Mutating a minibinder against a Bacillaceae tyrosine phosphatase domain

A tryptophan stands out on one strand of the target, a tyrosine specific protein phosphatases domain-containing protein from Bacillaceae. An 80-residue minibinder is modelled against this strand and a neighbouring helix. Every complex here is computed and every binding outcome is a prediction, not a measurement.

Target: MSVTEMIRGRLYINGKLSAEDWAFVEKHIAAIVNLRTKPDVPPFNFSHRFMIWTPVTIQKEPDIRWVDTLMAQVNHLFDGGYPILIHDTIGVQRLGFVIAAFYMYRFRLSSKDALASVRQKKGDLEPTPNYLKLLDDYQLHLGIRDQRLRARKDFHFPINIV

Starting binder: MRKLSDEELDEFLKRYKGLDVEEVIITEDGIKLRLARMKGIKEIELDINIDDPSKEVLRKLRKAFPDAIIFLFFEDFLRR

Mutations are always in the binder, and each variant is built on and compared with the best design so far.

Variant 1. R80S replaces the binder's last residue, Arg80, which lies near the like-charged target Lys60. Introducing it lowers predicted affinity, and no reliable pose emerges. Removing a repulsion might be expected to help, so the contacts do not explain the loss. Arg80 stays.

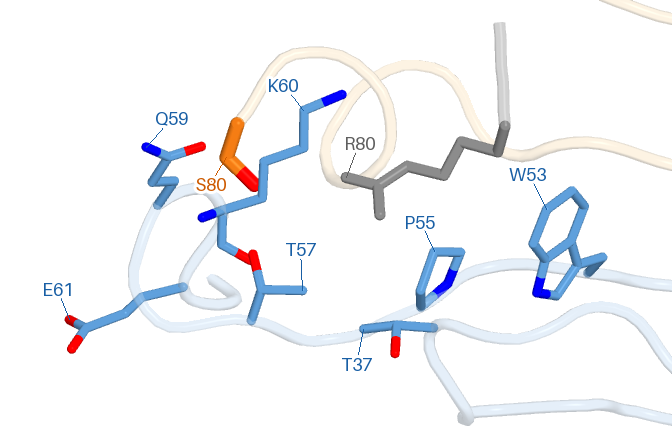
R80S overlaid on the earlier pose near target Trp53, Pro55 and Lys60, with the old side chain gray, the new one orange and target residues blue. Dashes in these pictures mark polar contacts in a single prediction; some don't hold up in repeat predictions, and the text doesn't count them.

Variant 2. One change is made, S54N, where the binder's loop residue Ser54 only grazes target His76. The predicted outcome is an improvement. Asn54 rests against His76, probably helped by its longer reach. Binder Leu78 also gains target Pro55, while binder Phe77 leaves target Trp53. S54N is carried forward.

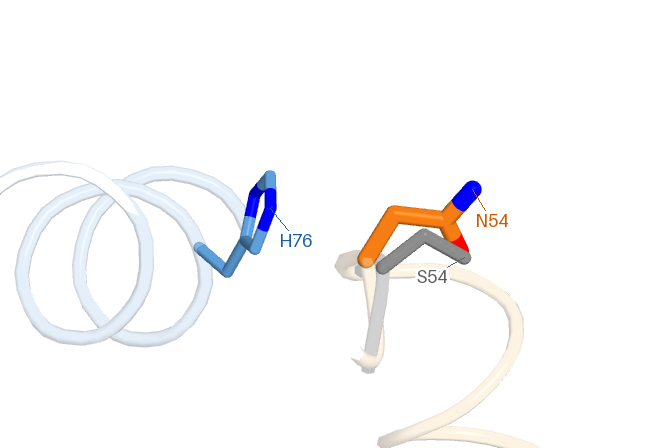
S54N beside target His76.

Variant 3. I69M+I70Y+D76Y alters two binder strand residues and one in a loop. Ile69 touches target Phe46, Ile70 lies on target Phe50 and forms backbone hydrogen bonds with Arg49 and Met51, and Asp76 has no lasting contact. The predicted effect is strongly unfavorable, with no dependable pose. Strand pairing may be disturbed, but no single mutation can be blamed. All three are dropped.

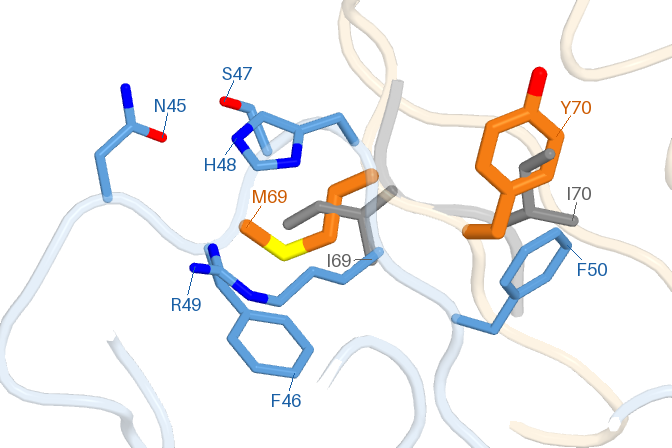
I69M+I70Y overlaid on the earlier pose near target Phe46, Arg49 and Phe50.

Variant 4. N54G+L58G+F77W changes binder Asn54, on target His76; the helix residue Leu58, on target Phe50, His76 and Leu77; and Phe77, on target Arg65. The expected effect on affinity is severely detrimental, and the binder cannot be placed with confidence. The glycines remove packing surface and may loosen the helix, though the tryptophan could also contribute. The set is discarded.

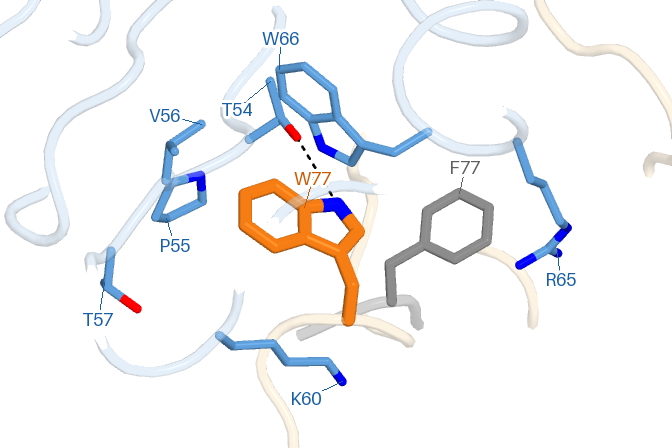
F77W near target Pro55, Lys60, Arg65 and Trp66.

Variant 5. F77Y adds a hydroxyl to the binder loop ring that leans on target Arg65. Introducing it leaves predicted affinity about unchanged. Tyr77 meets target Trp66 instead, apparently trading one contact for a comparable one. Phe77 is retained.

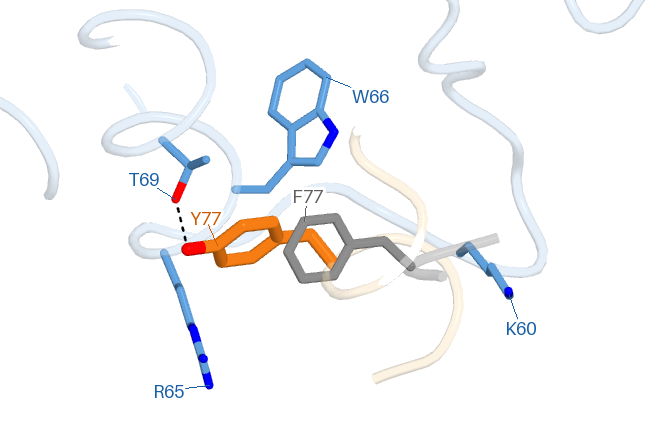
F77Y near target Arg65, Trp66 and Thr69.

Variant 6. The binder strand receives L72V. Leu72 pairs its backbone with target Met51 and nestles against Ile52 and Leu77. The predicted outcome is a steep decline, with no trustworthy pose. Valine generally suits strands, so the likelier problem is a side chain too short to reach the hydrophobic surface between the target's strand and helix. Leu72 stays.

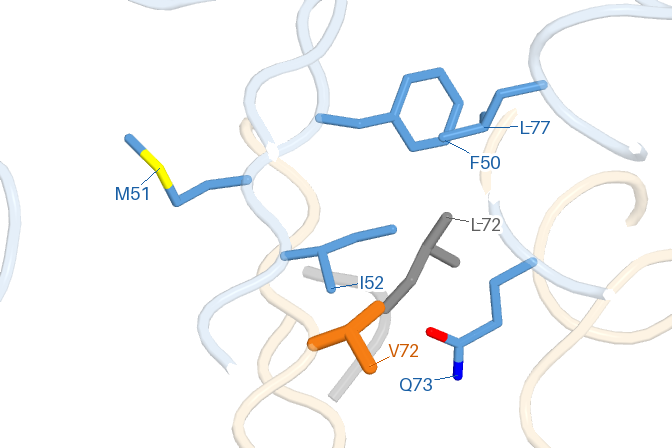
L72V near target Met51, Ile52 and Leu77.

Variant 7. I70P replaces the binder strand residue that covers target Phe50 and bonds to the backbone of Arg49 and Met51. Its computed effect on binding is highly unfavorable, and no convincing pose results. Proline lacks an amide hydrogen and constrains the backbone, which probably breaks the pairing between strands. It is not kept.

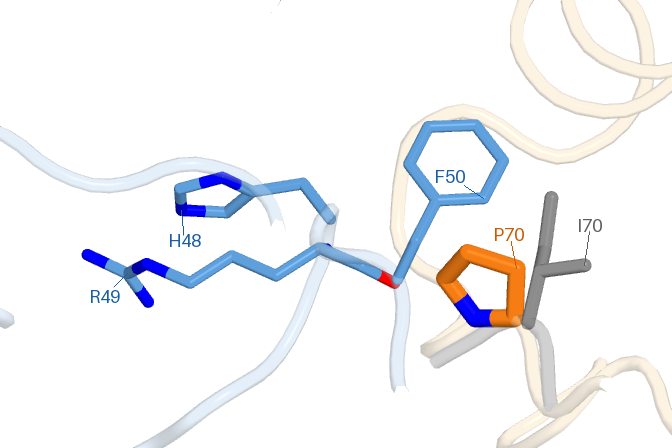
I70P overlaid on the earlier pose near target His48, Arg49 and Phe50.

Variant 8. N54F+K55E+A68D changes binder Asn54, on target His76; Lys55, on target Asp79; and Ala68, backbone-bonded to target His48. The expected effect on affinity is detrimental. The binder adopts a different pose, with Phe54 on target Pro42, Glu55 on Val41 and Asp68 just brushing Trp53. Repulsion between Glu55 and target Asp79 could disfavor the original pose, but this is not tested alone. None is retained.

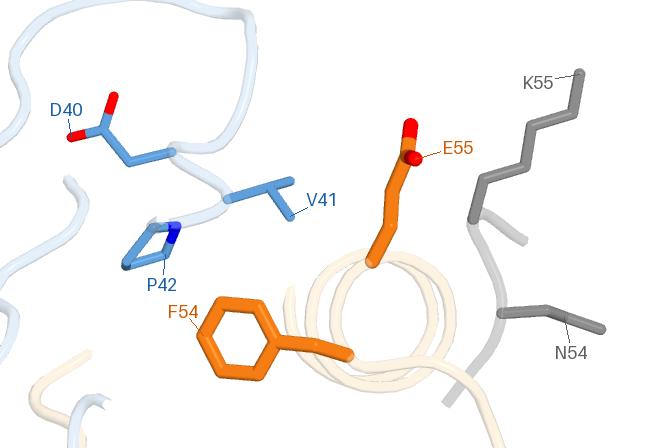
K55E and N54F near target Asp40, Val41 and Pro42, with the earlier binder superimposed on the variant's pose.

Variant 9. K55L removes the charge from the binder helix residue lying against target Asp79. Introducing it raises predicted affinity. Leu55 covers both Asp79 and Gly80, although binder Leu58 loses target His76 and binder Leu72 loses target Leu77. The lysine was packing without a salt bridge, so a compact nonpolar side chain plausibly fits this helix end better. K55L joins S54N.

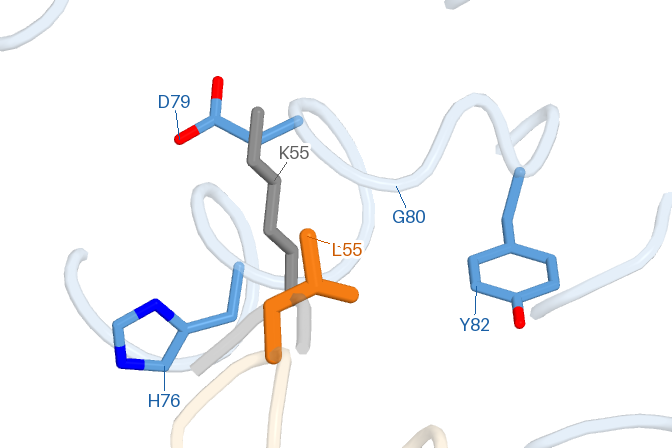
K55L near target His76, Asp79, Gly80 and Tyr82.

Variant 10. Three binder loop changes are made: A68L+F74G+F77Y. Ala68 bonds to the backbone of target His48, Phe74 sits among target Ile52, Thr54, Thr69 and Leu70, and Phe77 now touches target Pro55, Val56 and Lys60. The predicted outcome is a large decline, without a credible pose. F77Y alone was neutral earlier, so suspicion falls on the other two, particularly the loss of the well-surrounded Phe74 ring. The set is dropped.

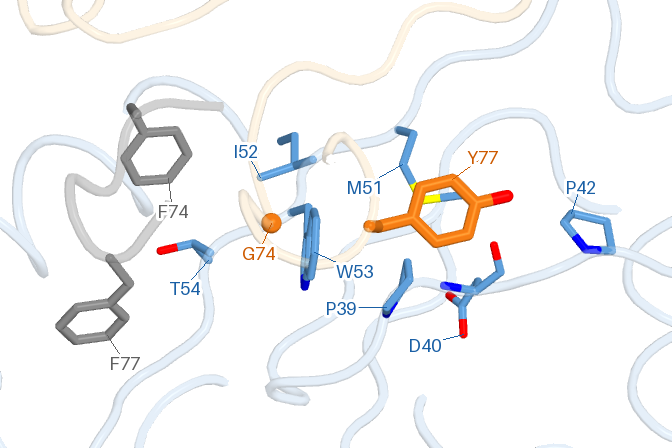
F77Y and F74G overlaid on the earlier pose near target Ile52, Trp53 and Thr54.

Variant 11. D67Q+I69T+I70W alters binder Asp67, backbone-bonded to target His48; Ile69, on target Phe46; and Ile70, on target Phe50 and paired with Arg49 and Met51. The predicted effect is very unfavorable, and the pose is unresolved. Threonine offers Phe46 less nonpolar surface and tryptophan may crowd Phe50, but their effects cannot be separated. None is kept.

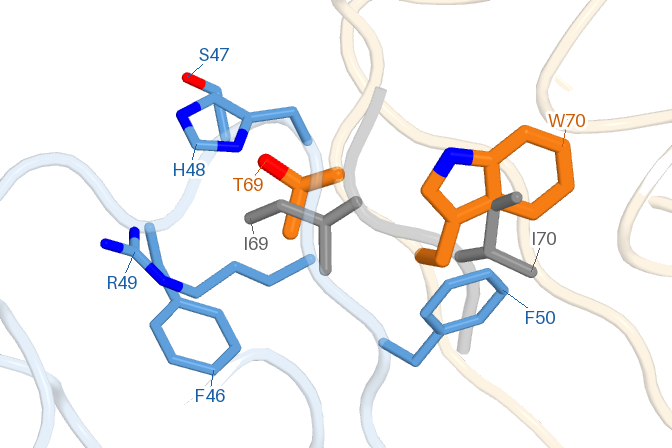
I70W and I69T overlaid on the earlier pose near target Phe46, Arg49 and Phe50.

Variant 12. P53V+L72F+F73D changes one binder loop residue and two on the strand. Pro53 touches and hydrogen-bonds to target Gln73, Leu72 contacts target Ile52 and pairs with Met51 and Trp53, and Phe73 lies on target Trp53. The expected effect on affinity is strongly beneficial.

The Val53 backbone bonds to both Gln73 and His76, Phe72 keeps the pairing and Ile52 while reaching Gln73, and Asp73 hardly meets Trp53. Binder Ile50 gains target Thr69 and Gln73, whereas binder Asp52 and Asn54 lose His76 and Leu58 loses target Leu77. A freer loop and a larger residue at 72 may seat the binder better on the target helix, though the credit belongs to the set. All three are carried forward.

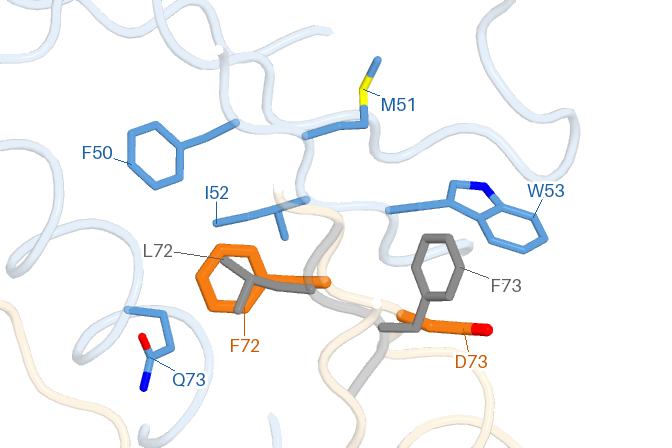
L72F and F73D near target Ile52, Trp53 and Gln73.

Variant 13. R62H+I70Y+F74M replaces binder Arg62, a helix residue against target His48, Phe50 and Tyr82; Ile70, on target Phe50; and Phe74, among target Ile52, Thr54, Thr69 and Leu70. Introducing them sharply reduces predicted affinity. The new residues keep those neighbours, and His62 adds a hydrogen bond to Tyr82. However, position 74 loses its backbone bond to target Trp53, binder Glu28 loses a salt bridge to target Arg65, and binder Ile50 loses Thr69 and its bond to Gln73. These losses may outweigh the contacts gained elsewhere. The set is discarded.

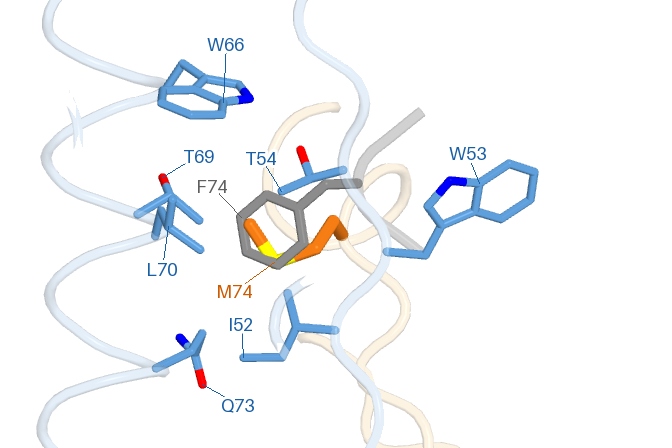
F74M near target Ile52, Thr54, Thr69 and Leu70.

Variant 14. The binder strand receives I69V, shortening the side chain that touches target Phe46. The predicted outcome is essentially no change. Val69 still reaches Phe46, suggesting that the extra carbon contributes little. Ile69 stays.

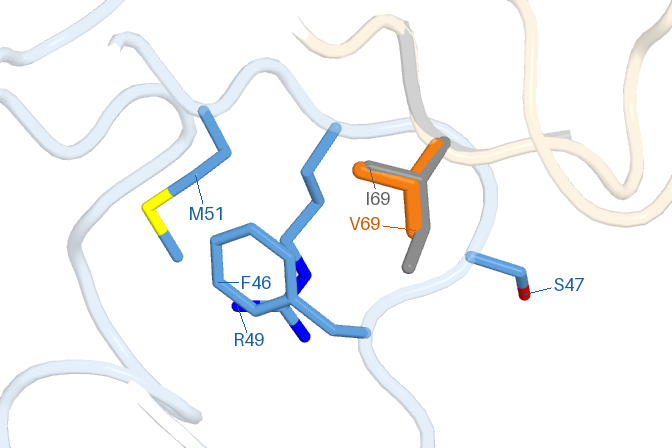
I69V near target Phe46 and Met51.

Variant 15. L13I alters a residue in the binder's first helix with no persistent target contact. Its computed effect on binding is about null. Ile13 makes no regular contact either, as fits a conservative swap outside the interface. Leu13 stays.

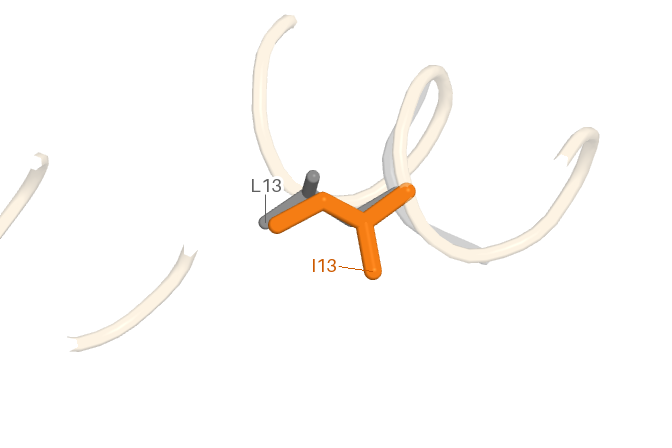
L13I, with no target residue close enough to draw.

The best design overall is variant 12, carrying P53V+S54N+K55L+L72F+F73D. It is predicted to bind far better than the start, with a confidently modelled interface.

Final binder: MRKLSDEELDEFLKRYKGLDVEEVIITEDGIKLRLARMKGIKEIELDINIDDVNLEVLRKLRKAFPDAIIFFDFEDFLRR

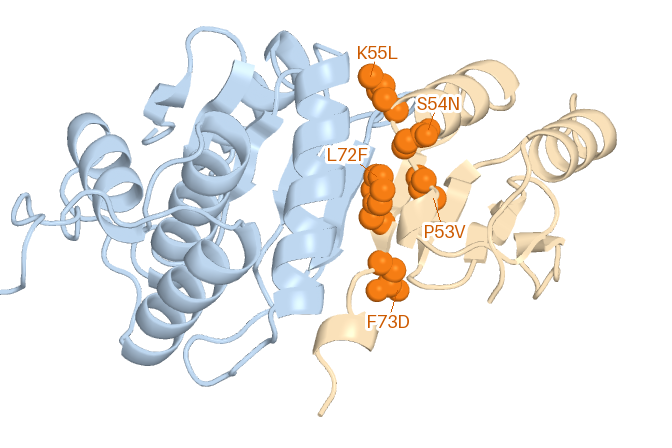
The final complex, target pale blue and binder pale orange, with side chains that differ from the start as orange spheres.

Against this target, the predictions favor a binder strand whose positions 70 to 74 pair with the backbone of target Arg49, Met51 and Trp53. They favor isoleucine at binder position 70 over target Phe50, a large hydrophobic residue at 72 against Ile52, and phenylalanine at 74 among Ile52, Thr54, Thr69 and Leu70. Isoleucine or valine serves at 69, and phenylalanine or tyrosine at 77.

Along the target helix, the favored design offers backbone hydrogen bonds from binder positions 50 and 53 to Gln73, leucine at 55 over Asp79 and Gly80, and acidic residues near Arg65. Binder Leu58 and Arg62 also cover target Phe50. The predictions argue against proline at 70, valine at 72 and serine at 80. Aromatic residues at 70 and glycine at 58 or 74 also look unfavorable, although they appear only alongside other mutations.